A site made mostly of β-strands poses a chemical problem: nonpolar side chains lie beside acids and amides, and a binder has to cover the former without leaving the latter buried and short of hydrogen-bond partners. The target here is a DUF177 domain-containing protein from Campylobacterota, possibly just one domain of it, and the binder is a nanobody.

Target sequence: MKIVFDKIGSTAKPFELEVRGIQMAGILQKSGYHRVLLDANVYGQLELDCDRCGVTYTSPADYALKLTLSDMFSEDKDDLDIIEFLDGVIDLTYILESEINALKESYHYCSKCDDSDEDFEIEY

Starting nanobody: QLQLVESGGGLVQAGGSMRLSCAASGTISVYVVGWHRQAPGKQRELVAKILASWITYDDSVKGRFTISRDNTKNTVYLQMNSLKVEDTAVYYCAAEELGEDGETYWGQGTQVTVSS

Modelled complex:
């Protein structure tokens, strides 16, 4: 699902899409000079592999996602909430795919393995 | 300013069913729309809310209540089945506007009374 950046005004534009059983629903709204706010929820059932035993299981996803989208190069490269679309076309499918991939790249433990974490008790 | 009007409340016997409606004065697709209730002497509590296919229920109503919406009529519904005396409350519709300076709009409320 692609939306032209400059068609997003101050009036909130609703959107909804699904990728691989994960849904994202919310709004796009102009938030400043070459800036668009994405304000959404990401939800559904995520297929994961346990990082301890390797068993495939499903885990519910249900979280808020707020991002700033820009059609210009951002000087603040360390802001993880800014996504650039320099061709002036917002790719919502790309955003949701990136969220799914990031969730899958974290450490995940199935319910059995979650109870046996014993070696990292002191971290600040 | 979005206006919300609840309807469908009244008196019902325990085990009965009732459907509440929340009619909005404008487009609801950019709002998280929900039902809250307040029993006498208690705090107002969330019952259910909906945005697109994202739906949340309070544990006390899961399996008995169903929230739905009709965007063409700008209306959100609460179907209440297997009603209990403890469901007696004023039910309020709320619309939470998404976005940076989003506001929450409330209806006037509708009384639901469940008799034993």

Numbering is sequential along each chain and follows no antibody scheme. Every structure and outcome below reflects how a prediction model sees the interface, and none comes from an experiment.

At the start, the binder's CDR1 lies near target P14, CDR2 reaches from target E16 to Y43 and D62, and CDR3 sits by target I27, L37 and D39. Each step alters the best design so far, called the reference, and is judged against it.

## Step 1: L51Q/L98Y

Binder L51, in CDR2, grazes target A25, G26, N41 and Y43, while L98, in CDR3, rests on target G26, I27 and D39. The pair of changes is computed to be unfavorable, so the starting design remains the reference. No reliable binding pose emerges. A polar amide near a nonpolar patch could be the cost, as could a rigid ring at 98; this step cannot separate them.

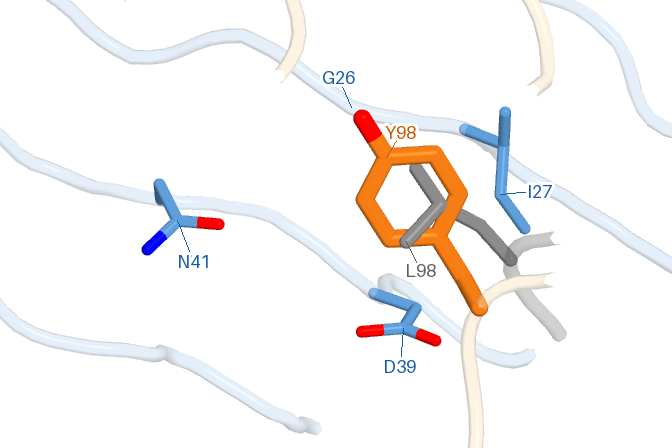
L98Y laid onto the earlier pose, with the old side chain in gray, the new one in orange, and target G26, I27, D39 and N41 in blue. In every panel, a dashed line is a polar contact in that particular model; a bond that most other predictions lack is treated as absent in the text.

## Step 2: W54I

In CDR2, W54 lies against target N41 and Y43, with a backbone hydrogen bond to Y43 and another hydrogen bond to target D62. Isoleucine is computed to be about neutral and is not kept. I54 covers target Q23, A25, N41 and Y43. Binder L51 settles onto target A25 and N41, and binder T56 now bonds to D62, while binder S53 loses its bond to Y43. These gains and losses plausibly cancel.

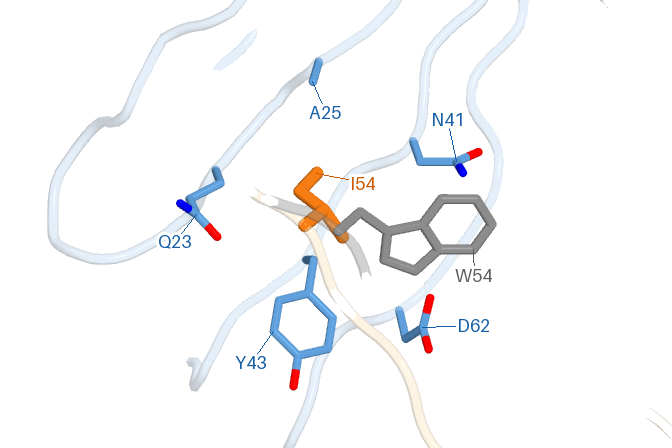
W54I with target Q23, A25, N41, Y43 and D62.

## Step 3: L51F

Here L51, only loosely in touch with target A25, G26, N41 and Y43, changes alone. The result is computed to be favorable, and L51F enters the reference. F51 sits against target A25 and G26. Alanine and glycine leave room above a strand, which a broad ring probably fills better than leucine. The gain comes although binder S53 loses its bond to target Q23, and binder L98 and E100 stop packing against target G26 and L37, respectively.

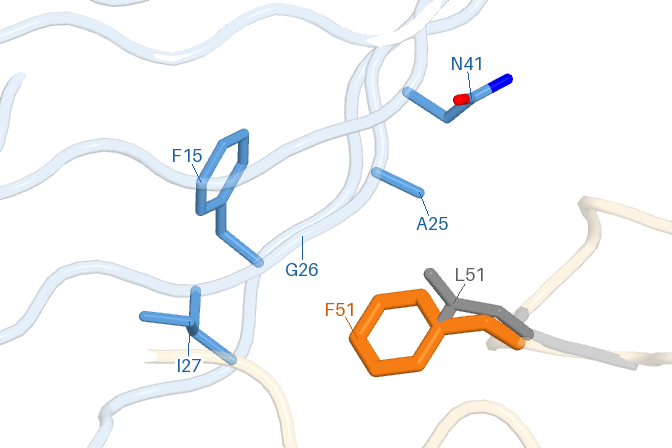
L51F with target F15, A25, G26, I27 and N41.

## Step 4: V30W/S53L

V30, in CDR1, nestles among target A12, P14 and I27. S53, in CDR2, hydrogen-bonds to target E16 and Y43, with an additional backbone bond to E16. Replacing both is computed to be strongly unfavorable, and the binder can no longer be placed with confidence. Leucine lacks serine's hydroxyl and tryptophan is far larger than valine, so either could be responsible.

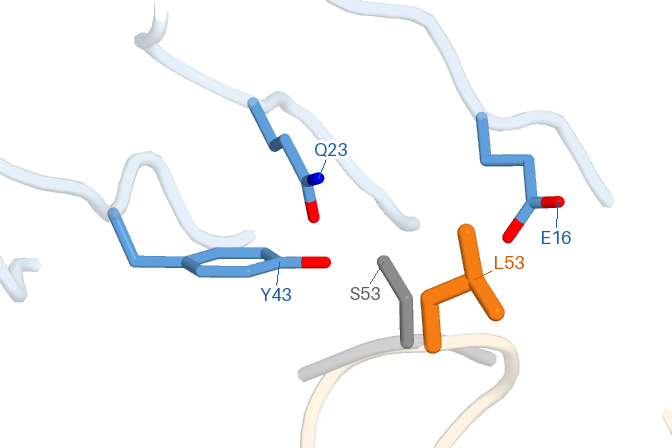
S53L with target E16, Q23 and Y43.

## Step 5: T56K

T56, in CDR2, makes only glancing contact with target D62. Lysine here is computed to be unfavorable by a wide margin, with no dependable pose, and is dropped. A positive charge near an acid might seem helpful, and the contacts do not explain the loss.

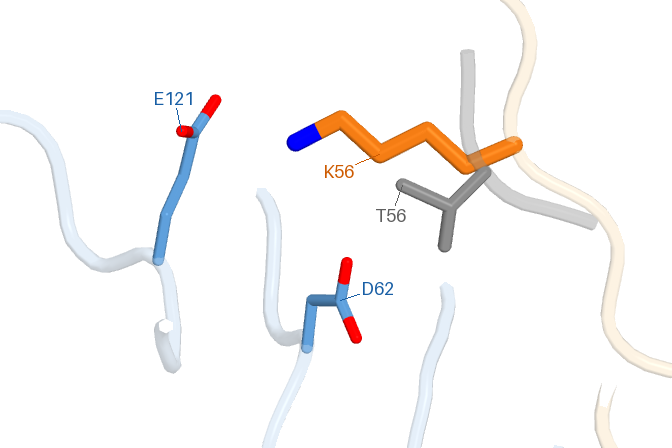
T56K with target D62 and E121.

## Step 6: F51D/W54Y

Binder F51 covers target A25 and G26, and binder W54 engages target N41, Y43 and D62. This combination is computed to be strongly unfavorable and leaves the pose uncertain. Aspartate would bring a charge to a patch with nothing to offset its lost hydration, which is a plausible cause, though the tyrosine may contribute.

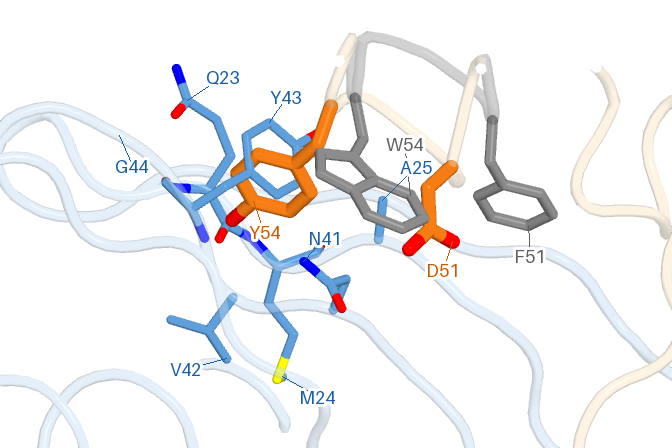
F51D/W54Y laid onto the earlier pose, near target Q23, A25, N41 and Y43.

## Step 7: V30F

Phenylalanine replaces the binder valine that meets target A12, P14 and I27. By itself, this change is computed to be highly unfavorable, and no trustworthy pose remains. The space seems suited to a compact side chain, a reading that also fits the tryptophan of step 4.

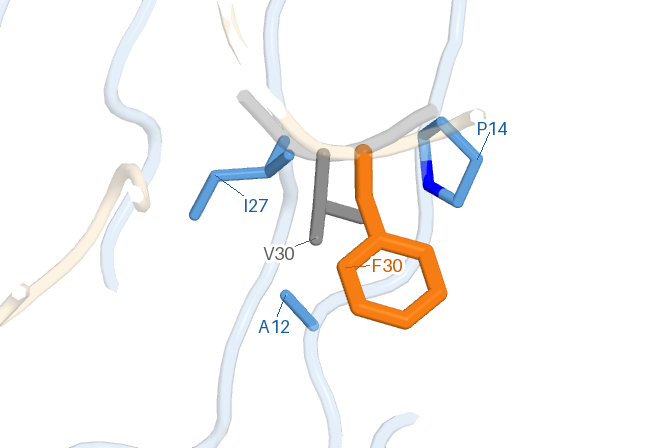
V30F with target A12, P14 and I27.

## Step 8: G99N

G99, in CDR3, forms a backbone hydrogen bond to target D39. Asparagine is computed to be unfavorable. The binder takes a different pose, in which N99 has no consistent contact with the target. Glycine allows backbone angles that are costly for most residues, and the loop may rely on that freedom to reach D39.

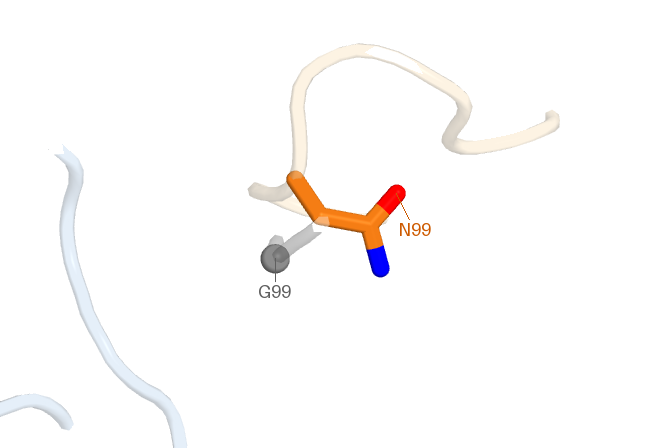
G99N with the old binder laid onto the new pose, where no target residue is close enough to draw.

## Step 9: S29I

In CDR1, S29 just brushes target P14. The change to isoleucine is computed to be very unfavorable, with no convincing placement of the binder. So slight a contact does not account for this, although a branched nonpolar side chain might disturb the loop.

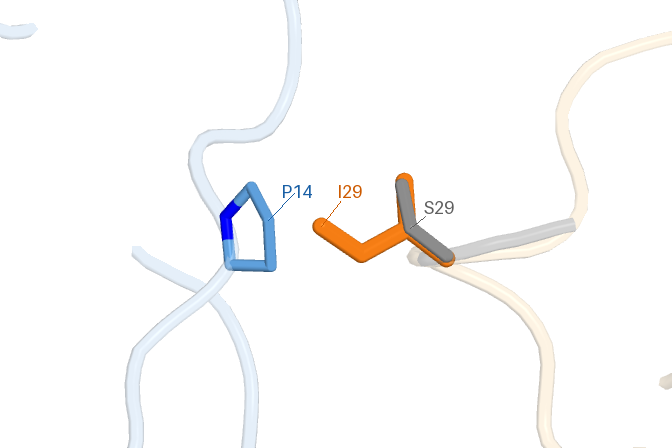
S29I laid onto the earlier pose, beside target P14.

## Step 10: L98W

In the reference, still the L51F design, binder L98 leans on target I27 and D39. Tryptophan is computed to be strongly unfavorable, and the pose becomes unreliable. As with the tyrosine in step 1, a wide, rigid ring may fit poorly here, and it offers no countercharge to D39.

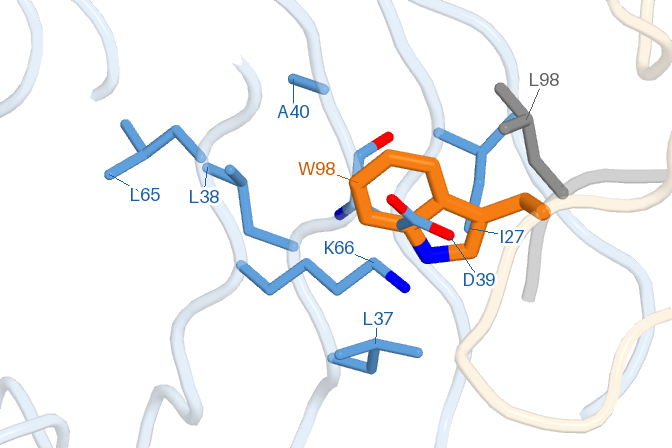
L98W laid onto the earlier pose, near target I27, L37, D39 and A40.

## Step 11: F51S/S53I

This step replaces the binder's ring over target A25 and G26, along with the serine that bonds to target E16 and Y43. Together the changes are computed to be highly unfavorable, giving no credible pose. Serine would cover little at 51, and the isoleucine side chain cannot hydrogen-bond at 53. Either loss could matter.

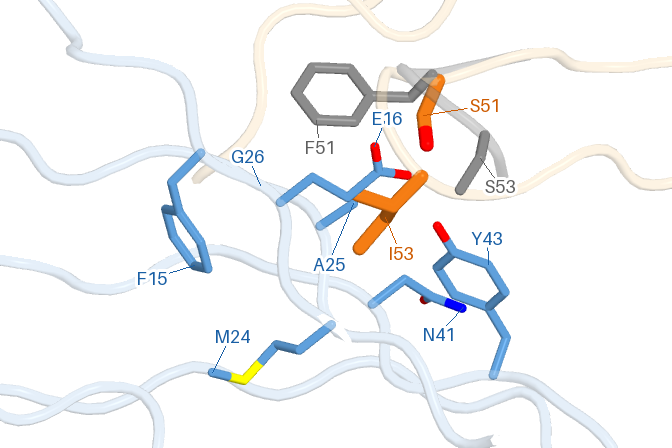
F51S/S53I laid onto the earlier pose, near target E16, A25, G26 and Y43.

## Step 12: S53V/W54L

Binder S53 bonds to target E16 and Y43, and its neighbor W54 contacts target N41, Y43 and D62. Making both aliphatic is computed to be strongly unfavorable, and the model finds no secure arrangement. Since an aliphatic residue is tolerated at 54 in step 2, suspicion leans toward the missing hydroxyl at 53, but that change is not isolated here.

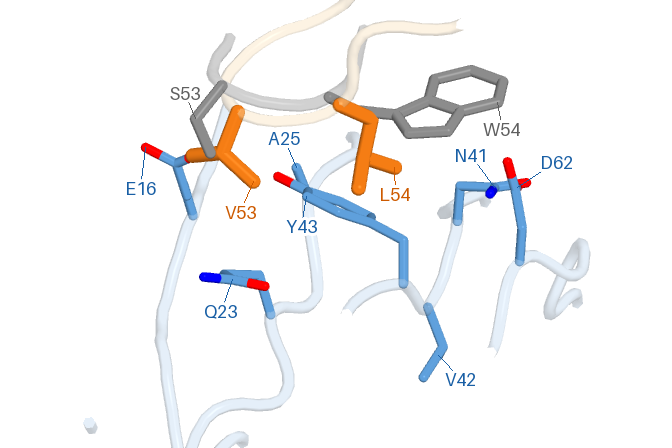
S53V/W54L laid onto the earlier pose, near target E16, N41, Y43 and D62.

## Step 13: A52L/L98R

A52, in CDR2, touches target E16, and binder L98 lies on target I27 and D39. The pair is computed to be favorable, making L51F/A52L/L98R the reference. L52 keeps the contact with E16 and extends to target A25. R98 lies along target I27, D39 and A40, forms a salt bridge with D39 and hydrogen-bonds to target N41. Arginine probably suits this mixed surface because its flexible stem supplies packing while its charged tip finds polar partners. Both changes add contacts, so neither gets sole credit.

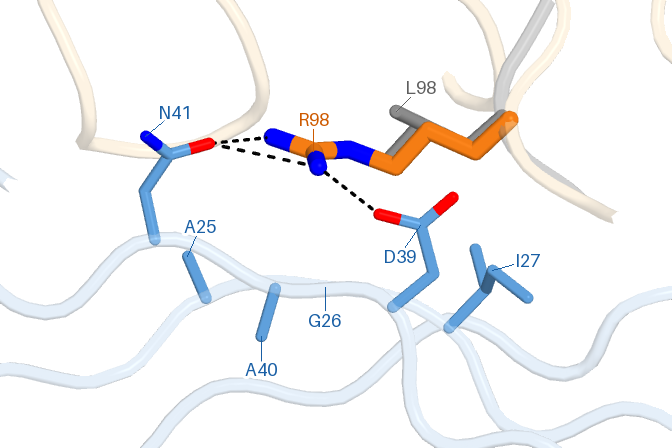
L98R with target I27, D39, A40 and N41.

## Step 14: F51V/E100L

Binder F51 now spans target A25, G26 and I27, while E100, in CDR3, rests against target S31. These changes are computed to be very unfavorable, with no well-supported pose. Valine may be too short to cover the ring's patch, and leucine may be ill suited to the polar surroundings of position 100.

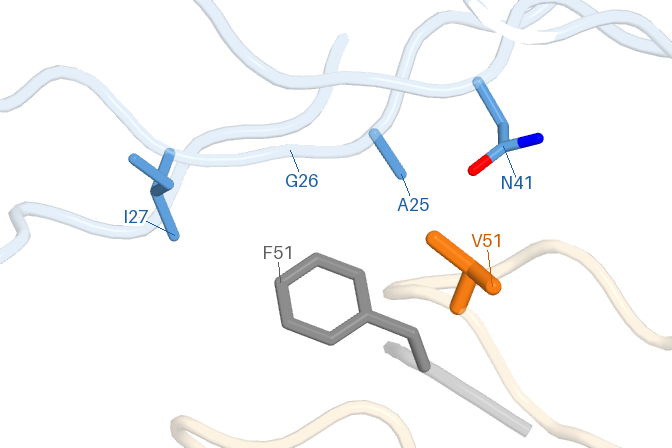
F51V laid onto the earlier pose, with target A25, G26, I27 and N41.

## Step 15: L52Y/R98V

Binder L52 contacts target E16 and A25. Binder R98 lies on target I27 and A40, pairs with D39 and bonds to N41. Exchanging both is computed to be strongly unfavorable, and confidence in the pose is lost. Valine cannot reproduce arginine's polar interactions, and tyrosine may crowd position 52; their shares are unknown.

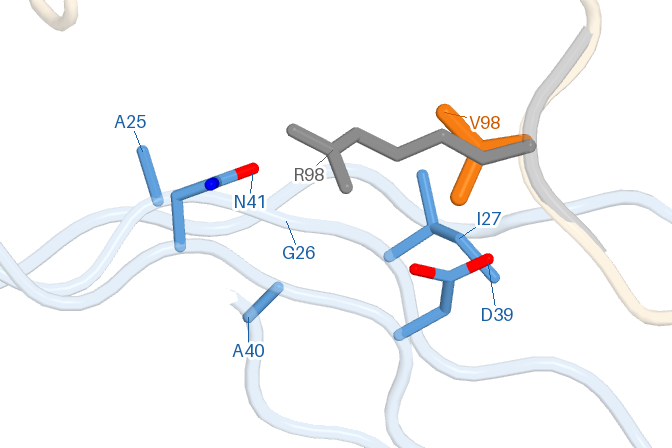
R98V laid onto the earlier pose, near target I27, D39, A40 and N41.

## Step 16: S53Y

In the current reference, binder S53 holds target E16 through backbone and side-chain hydrogen bonds. Tyrosine is computed to be highly unfavorable, leaving no reliable pose. It retains a hydroxyl but carries it at the far end of a ring, which suggests that size and geometry matter here as well as the functional group.

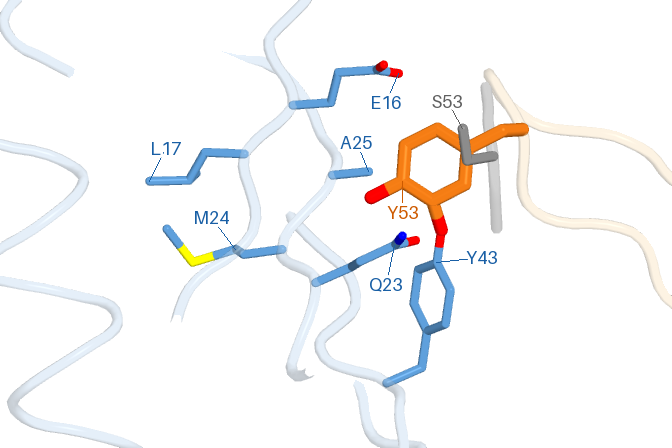
S53Y with target E16, Q23, A25 and Y43.

## Step 17: S29D/T56K

Binder S29 now has no persistent target contact, and binder T56 only skims target D62. The two changes are computed to be favorable, and both join the reference. D29 rests against target P14, while K56 remains at the fringe of D62. Binder E100 gains a backbone hydrogen bond to target Q29, and binder W54 loses some packing with D62.

T56K alone is strongly unfavorable in step 5, so its effect apparently depends on context, whether D29 or the changes at 52 and 98. The contacts do not explain the reversal.

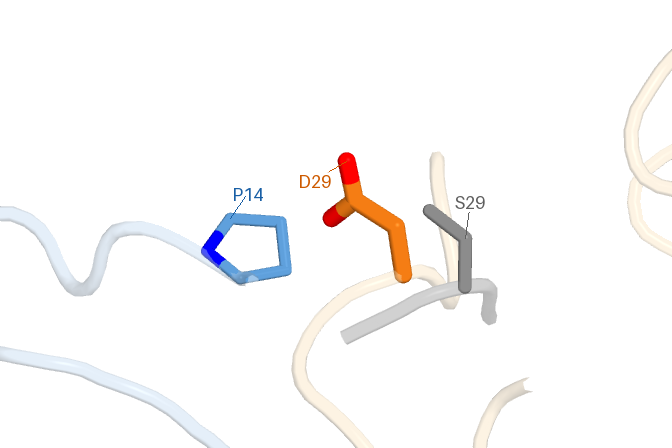
S29D beside target P14.

## Step 18: S53T/R98L

Binder S53 bonds to target E16 and Y43, and binder R98 engages target I27, D39, A40 and N41. This variant is computed to be unfavorable and is not kept. T53 preserves serine's hydrogen bonds and adds packing against E16. L98, however, retains only I27, losing the salt bridge to D39, the bond to N41 and the contact with A40. That points to position 98 as the likelier cause, without proving threonine harmless.

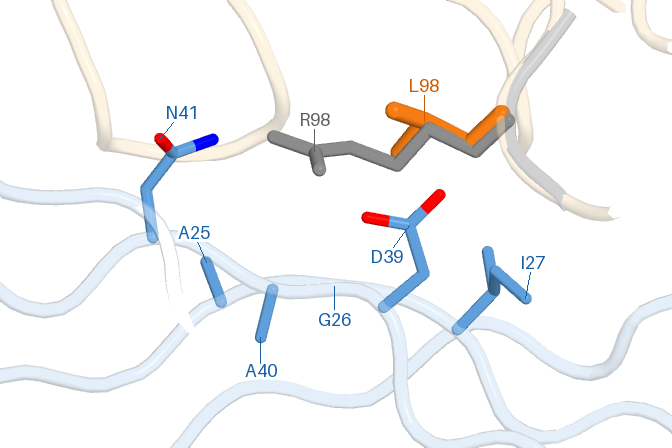
R98L with target I27, D39, A40 and N41.

## The resulting design

The best design is the reference from step 17, which carries S29D/L51F/A52L/T56K/L98R. It is computed to be far more favorable than the start, and its interface is predicted with confidence.

Final sequence: QLQLVESGGGLVQAGGSMRLSCAASGTIDVYVVGWHRQAPGKQRELVAKIFLSWIKYDDSVKGRFTISRDNTKNTVYLQMNSLKVEDTAVYYCAAEERGEDGETYWGQGTQVTVSS

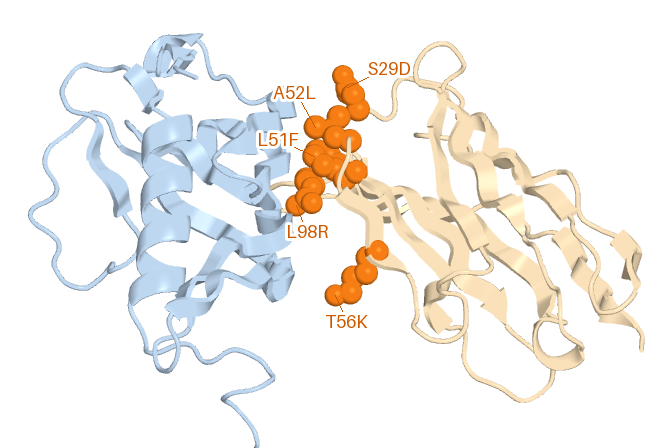
The whole final complex, with the target in pale blue, the binder in pale orange and the side chains that differ from the start as orange spheres.

## What this target wants

The predictions favor an interface carried by binder positions 30, 51 to 54, 98 and 99. At 51 they favor phenylalanine over target A25, G26 and I27, the only gain traced to a single change. At 98 they favor arginine, which pairs with target D39 and bonds to N41, in company with leucine at 52 against target E16 and A25. Position 54 takes a hydrophobic side chain against target N41 and Y43, with tryptophan and isoleucine faring about equally.

Other positions appear to need small residues: valine at 30 among target A12, P14 and I27, a short hydroxyl side chain at 53 for target E16 and Y43, and glycine at 99 for the backbone bond to target D39. Binder D29 and K56 are supported only as a pair, in a design that already has L52 and R98.

The predictions argue against aromatic rings at 30, 53 and 98, isoleucine at 29 and asparagine at 99. They also disfavor small or polar residues at 51 and aliphatic ones at 53, although that evidence comes only from combined changes.